Tuning a minibinder against a fungal HAD hydrolase

The starting design is a 67-residue minibinder that lays its beta strands against a family IA HAD hydrolase from leotiomyceta, covering a strand near the target's C-terminus and the helices on either side.

Target sequence: MPLKFIFFDCDNTLALSEDLAFYGCADLVNQILSAKNVPERFTSETLIANFIGHTFRSIIVSLQQQHGFSLTPEELRAYIKMEEERVIAQFTEQGRPTDGSLQVFEKLYAVGGYQLAVVSSSAIDRIRASLAKTGHDKYLSSRSVYSAASSLPYPTPKPNPAIYLYAMEDLKANPNECVAVEDSISGCRAAVQAGIPTIGYVGAYHTDMKRYEMVHQLVDAGCQAIMWDWGQFENCLQDMYPFETCHCGLI

Starting design: MKLKLLFIQGRYADGKVTVFDFASLSEEDKERVEKAIEEMEKAGDPNSSRALQLSPRRVRIFVRKVE

Predicted starting complex, target first:
């Protein structure tokens, strides 16, 4: 059965984006703390050190618990909107592709026979800003970007499989025609729960120690192959689809 | 060129994947991995991985160029 659809996560899979989101937001966290008379302050670096892997909402919930303050629902909504705007500006200015991912996109596009799609928990405007800055959007149909925050009736982030199920329904894709590439435990769980064979990418993590840790965690999440760098993408596909290499022309 | 082993990835008959530490391999399988890495070093192959038969299963070794 031929592979036809390749689903890519965006953040830390195609675009180096997690640290940039934090760089956009430390001042905003400090504004909240100041408004609530909490003396603690963060730099971008200390915010990353304390909260890597957290969403902005999760950071705020944690700080509310730690310091005994609360935001009204209206305050929280306003700060989340401000965070979204700052993160988009950061990606527009400083976004970069993960090493090798653009070359893989170029090659897949040139070979033909594959439909490439992006499937992300991030808001659609953030995804599009990242892909435009990195250049991946040149190899995508304008309609092949799916956001768990923006494309569903209600925001339903990974590890819920909903956004992958939605993307397959929209593309009329069967799970056995699909492969996904993910960097996170939650993303791998979402794709695997949707029935999609999944490659775990660990190359964007900052240290080899963290990469080794994530190798084990992504296998435990159900990934069928692990990829350390994008140069290994074809080998991962060959291992997952040993009977299809002669038709795909994939390197 | 010189290569560093990163990890070893194996598949069971049912297609499930697992990761092996080099240190946990039998002495015979360690020799097979070392020989494969040596062959990759001599070939100068830009490919950063290689499929390899170990006992009891086929694996892929992943490597990185040493600076």
């Amino acid at each position: 059965m031929p592979l036809k659809f390749i689903f890519f996560d965006c953040d830390n899979t195609l675009a180096l984006s997690e640290d940039l989101a934090f760089y956009g937001c430390a001042d905003l966290v400090n504004q909240i703390l100041s408004a609530k008379n909490v003396p603690e302050r963060f730099t971008s670096e200390t915010l990353i050190a304390n909260f890597i892997g957290h969403t902005f909402r999760s950071i705020i919930v944690s700080l509310q618990q730690q310091h005994g303050f609360s935001l009204t629902p209206e305050e929280l909504r306003a700060y989340i909107k401000m965070e979204e705007e700052r993160v988009i500006a950061q990606f527009t200015e400083q976004g970069r592709p993960t090493d090798g991912s653009l070359q893989v996109f170029e090659k897949l596009y040139a070979v033909g026979g594959y439909q490439l799609a992006v499937v992300s928990s991030s808001a659609i405007d953030r995804i599009r800003a990242s892909l435009a800055k990195t250049g991946h959007d040149k190899y995508l149909s304008s309609r092949s970007v799916y956001s768990a925050a923006s494309s569903l009736p209600y925001p339903t982030p990974k590890p819920n499989p909903a956004i992958y199920l939605y993307a397959m329904e929209d593309l009329k894709a069967n799970p056995n025609e699909c492969v996904a590439v993910e960097d996170s435990i939650s993303g791998c769980r979402a794709a695997v729960q949707a029935g999609i064979p999944t490659i775990g990418y660990v190359g964007a993590y900052h240290t080899d120690m963290k990469r080794y840790e994530m190798v084990h965690q992504l296998v435990d999440a159900g990934c069928q192959a692990i990829m350390w760098d994008w140069g290994q993408f074809e080998n991962c596909l060959q291992d997952m689809y040993p009977f299809e290499t002669c038709h795909c022309g994939l390197i | 060129m010189k290569l560093k082993l990163l990890f070893i990835q194996g598949r069971y008959a049912d297609g499930k994947v697992t990761v092996f530490d080099f240190a946990s391999l039998s002495e015979e399988d360690k020799e097979r991995v070392e020989k494969a890495i040596e062959e990759m070093e001599k070939a100068g192959d830009p490919n950063s991985s290689r499929a390899l038969q170990l006992s009891p299963r086929r694996v892929r070794i992943f490597v990185r160029k040493v600076e």

The binder's first strand follows the target's Gln224 to Trp228, with Phe7 resting against Val215, Ile226 and Trp228. Its second strand meets the helix carrying Val215 and Val219, while its fourth reaches Asp208, Gln232 and Asp239. All structures and binding effects described here come from computation rather than experiment.

The binder's Arg64 forms a salt bridge with the target's Asp208 but also sits near the like-charged Arg211. What does R64E do to predicted binding? It impairs it. Glu64 puts a negative charge beside Asp208, and turning that attraction into repulsion probably outweighs any relief near Arg211. Arg64 stays.

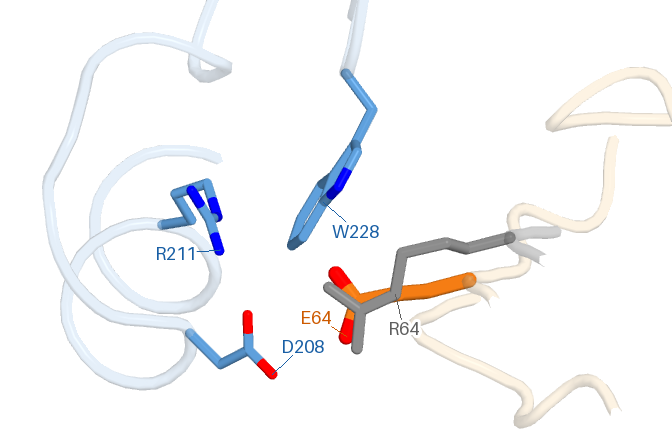
R64E near the target's Asp208, Arg211 and Trp228, with the old side chain in gray, the new one in orange and target residues in blue. Only one of the repeated predictions is pictured each time, with dashes for its possible hydrogen bonds; the description keeps to bonds found in a majority of the models.

Also on the fourth strand, the binder's Phe62 lies against the target's Gln232. Does F62L weaken or strengthen modelled binding? It strengthens it. Leu62 touches the same residue, so the contacts don't explain the gain, though a smaller hydrophobic side chain may fit more comfortably. This mutant becomes the best design so far.

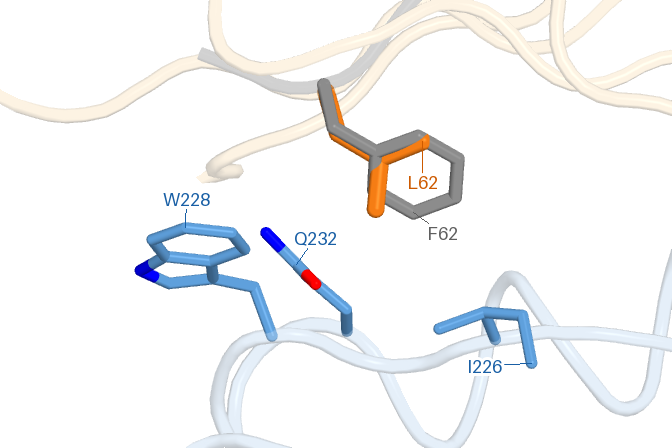
F62L with the target's Ile226, Trp228 and Gln232.

The binder's Leu6 touches the target's Trp228 and makes a backbone hydrogen bond to Tyr212. Does L6A give better predicted affinity than the best design so far? Yes. Ala6 keeps the Trp228 contact and gives up the hydrogen bond. Elsewhere, the binder's Val63 gains a backbone hydrogen bond to Gln232, and Arg64 settles against Asp208 and Trp228, clear of Arg211. Less bulk may let the fourth strand seat better. L6A is carried forward.

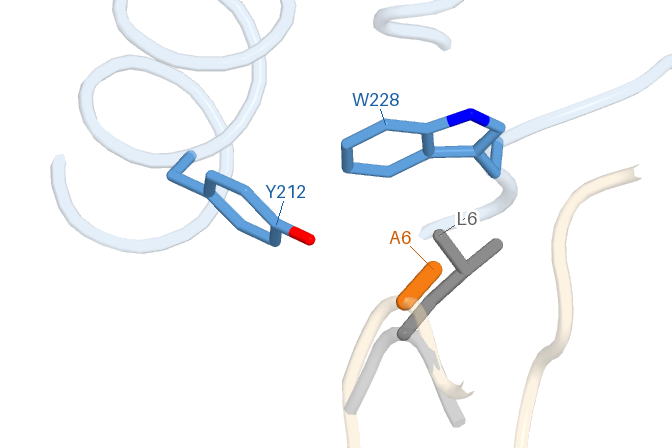
L6A with the target's Tyr212 and Trp228.

In a binder loop, Asn47 only grazes the target's Gly231, Gln232 and Asn235. How does N47S affect computed binding? It leaves it about unchanged. Ser47 hydrogen-bonds to Asn235, but such a bond at the edge of an interface may do little more than replace one to water. Asn47 remains.

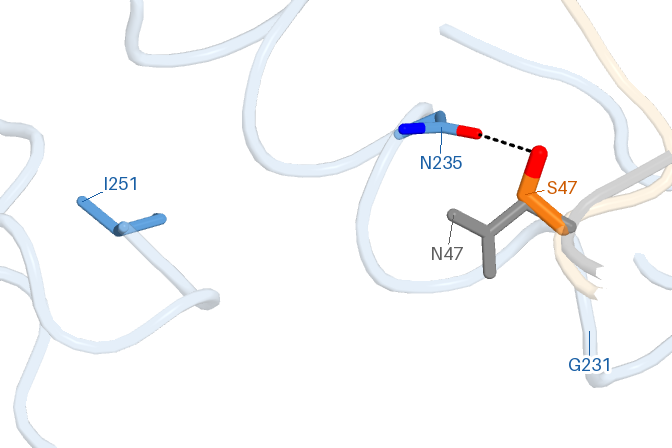
N47S with the target's Gly231, Asn235 and Ile251.

The binder's Arg11 hydrogen-bonds to the backbone of the target's Gln224 and leans on Asp239 and Met240. Is R11N expected to weaken or strengthen binding? It weakens it greatly. Asn11 has no lasting contact with the target, and although the binder's Val17 picks up Ala225, Val63 loses its bond to Gln232. Asparagine seems too short to span the gap, and the mutation is dropped.

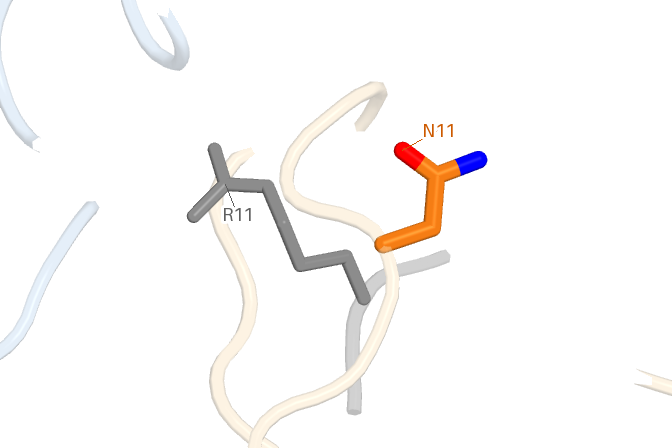
R11N, with the old binder laid onto the new pose and no target residue close enough to draw.

The binder's Leu62 rests on the target's Gln232. Does L62A improve predicted affinity over the best design so far? No, it is far poorer. Ala62 hardly reaches Gln232, and a new contact there from the binder's Ser49 does not compensate. With leucine ahead of both phenylalanine and alanine, the position appears to suit an intermediate size. Leu62 is retained.

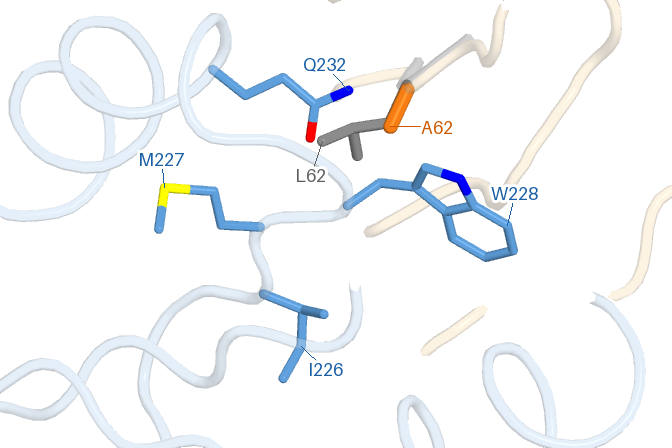
L62A with the target's Ile226, Met227, Trp228 and Gln232.

On the second strand, the binder's Val17 nestles against the target's Val219 and Gln224. What is the modelled outcome of V17A? Binding is severely impaired. Ala17 still touches Gln224 and gains a backbone-to-backbone hydrogen bond with Cys223, but it loses Val219. That hydrophobic contact is probably worth more than the new bond, and Val17 stays.

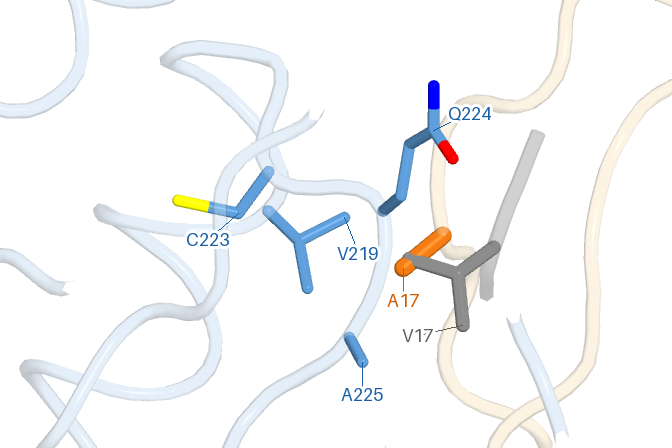
V17A with the target's Val219, Cys223, Gln224 and Ala225.

The binder's loop residue Ser48 touches the target's Gln232 and hydrogen-bonds to it through the backbone. Does S48K weaken or strengthen predicted binding? It strengthens it. Lys48 keeps both interactions and extends to Asp229, forming a salt bridge, while the neighboring Asn47 comes to rest on the target's Asn235. Reaching a previously unused negative charge likely helps. S48K joins F62L and L6A in the best design so far.

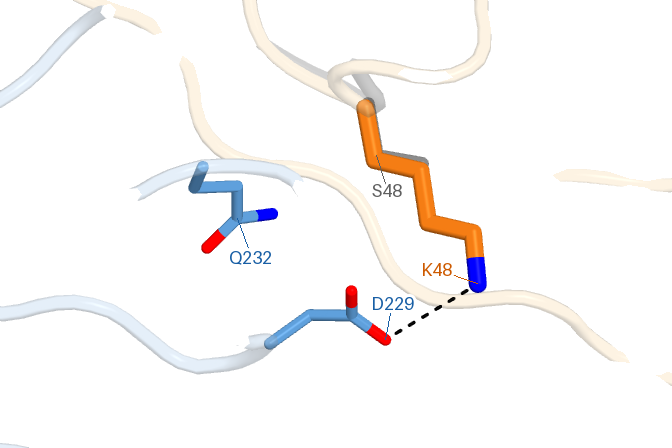
S48K with the target's Asp229 and Gln232.

The binder's Arg60 lies along the target's Asn235 and Asp239, forming a salt bridge with the latter. Does R60L bring better computed affinity than the best design so far? No, much poorer. The mutant cannot be placed reliably on the target, so its contacts are unknown. Leucine can neither pair with a charge nor hydrogen-bond through its side chain, which plausibly makes it a poor match for this polar patch. Arg60 is kept.

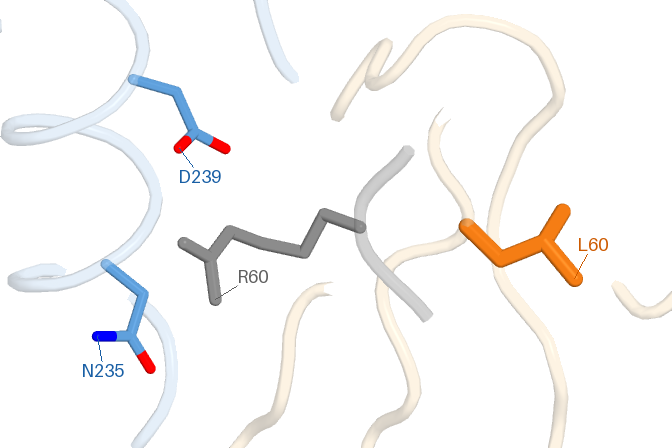
R60L, with the mutant laid onto the earlier design's pose beside the target's Asn235 and Asp239.

With Lys48 next door, the binder's Asn47 now touches the target's Asn235 and shares a backbone-to-backbone hydrogen bond with Gln232. What does N47S do to predicted binding in this setting? Again, it is about unchanged. Ser47 trades those contacts for a hydrogen bond to Asn235, apparently an even exchange, and is not adopted.

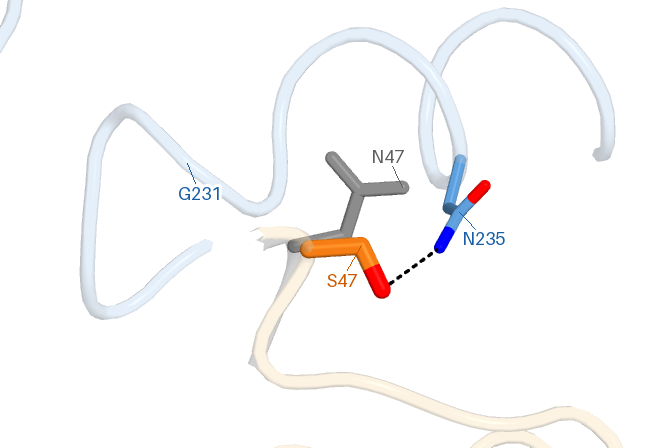
N47S with the target's Gly231 and Asn235.

The binder's Arg11 at this point hydrogen-bonds to the target at Asp239 and the Gln224 backbone, and touches Asp239 and Met240. Does R11H weaken or strengthen modelled binding? Neither; it holds roughly steady. His11 keeps the Gln224 bond and still touches Asp239, though Met240 is out of contact and the binder's Asn47 loses its bond to Gln232. Histidine preserves contacts that asparagine lost, suggesting that reaching them matters more than a full positive charge. Arg11 remains.

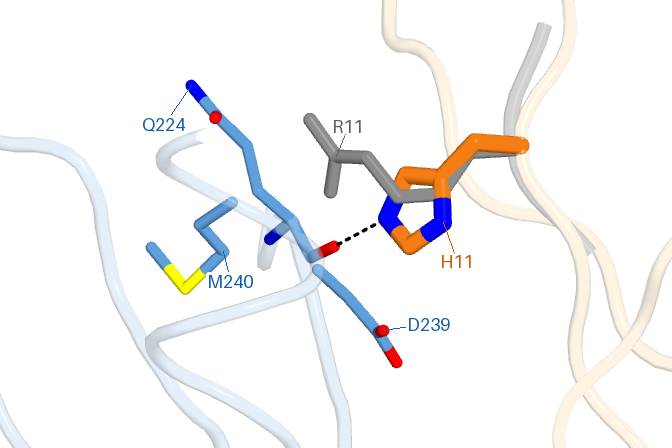
R11H with the target's Gln224, Asp239 and Met240.

The binder's Gln9 hydrogen-bonds to the backbone of the target's Ile226. Is Q9L predicted to give better affinity than the best design so far? No, far poorer. Leu9 merely brushes Val219 and Ile226. The binder's loop also loosens, with Asn47 losing Gln232 and Asn235, and Lys48 no longer lying against Asp229. Leucine probably leaves a polar backbone group without a partner while adding little packing, so Gln9 stays.

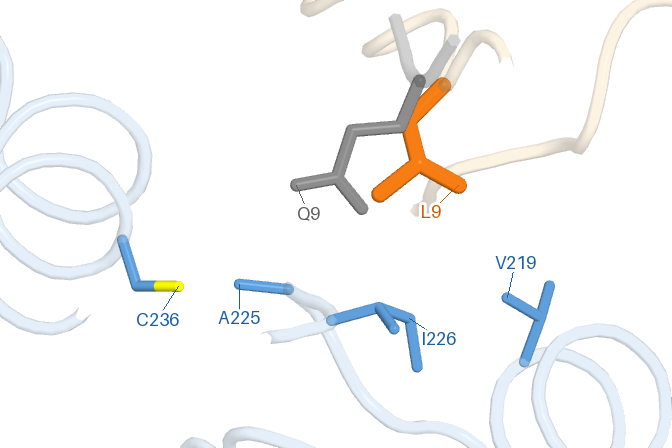
Q9L with the target's Val219, Ala225, Ile226 and Cys236.

The binder's Arg64 touches the target's Trp228 and Asp208, with a salt bridge to the aspartate. How does R64K change computed binding? Hardly at all. Lys64 keeps the salt bridge and the Trp228 contact and adds a hydrogen bond to Tyr212, while the binder's Lys48 loses Asp229 and Asn47 loses its bond to Gln232. Taken with the glutamate result, this suggests that positive charge is what counts here. The design keeps Arg64.

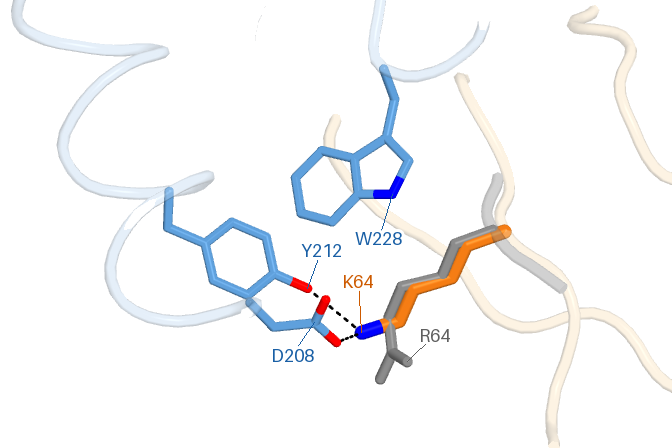
R64K with the target's Asp208, Tyr212 and Trp228.

The binder's Asp21 sits in a loop with no consistent target contact. Does D21E weaken or strengthen expected binding? Neither, to any real degree. The longer Glu21 just skims the target's His216, probably too lightly to matter, and is left out.

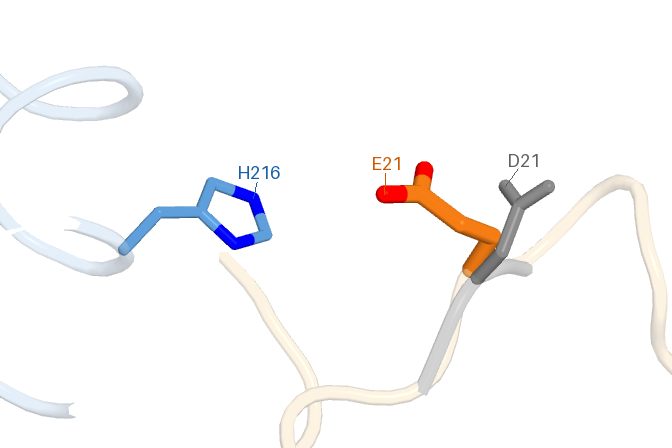
D21E with the target's His216.

The binder's Ala6 sits against the target's Trp228. Does A6V give better predicted affinity than the best design so far? No, it is much poorer. Val6 touches Trp228 and restores the backbone hydrogen bond to Tyr212, but the binder's Asn47 loses Gln232 and Asn235, and Lys48 stops resting on Asp229. Leucine and valine both make the Tyr212 bond and both trail alanine, so extra bulk here may shift the binder at the expense of other contacts. Ala6 stays.

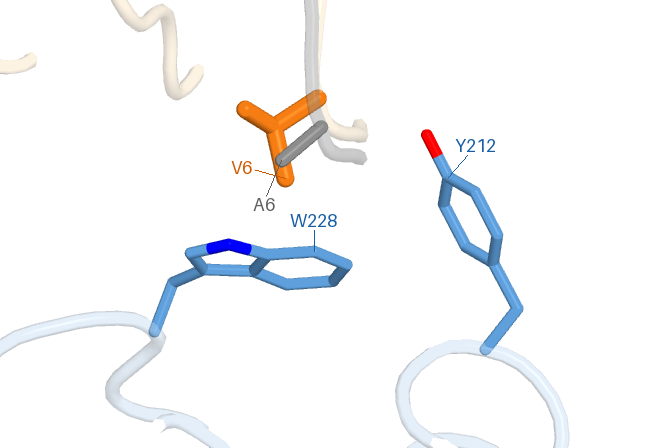
A6V with the target's Tyr212 and Trp228.

The best design overall carries L6A, S48K and F62L. It is predicted to bind far better than the starting design, and its interface is modelled with confidence.

Final design: MKLKLAFIQGRYADGKVTVFDFASLSEEDKERVEKAIEEMEKAGDPNKSRALQLSPRRVRILVRKVE

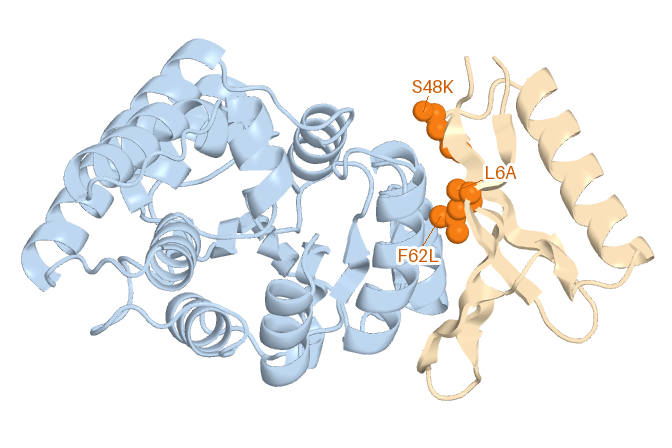
The final complex, with the target in pale blue, the binder in pale orange and side chains that differ from the start as orange spheres.

For this target, the predictions favor hydrophobic side chains of carefully matched size: a small alanine at binder position 6 against Trp228, valine at 17 against Val219, and leucine at 62 against Gln232. The binder's Phe7 and Val19 also cover the surface around the target's Val215, though neither was varied. Hydrogen bonds to the target's backbone matter too, calling for glutamine at binder position 9 facing Ile226, and arginine or histidine at 11 facing Gln224.

Around these, the predictions favor positive charges opposite the target's aspartates: Lys48 for Asp229, Arg60 for Asp239, and arginine or lysine at 64 for Asp208. Binder positions 21 and 47 tolerate the conservative swaps tried. The changes to avoid are added bulk at 6, trimming 17 or 62 to alanine, shortening 11 to asparagine, leucine at 9 or 60, and a negative charge at 64.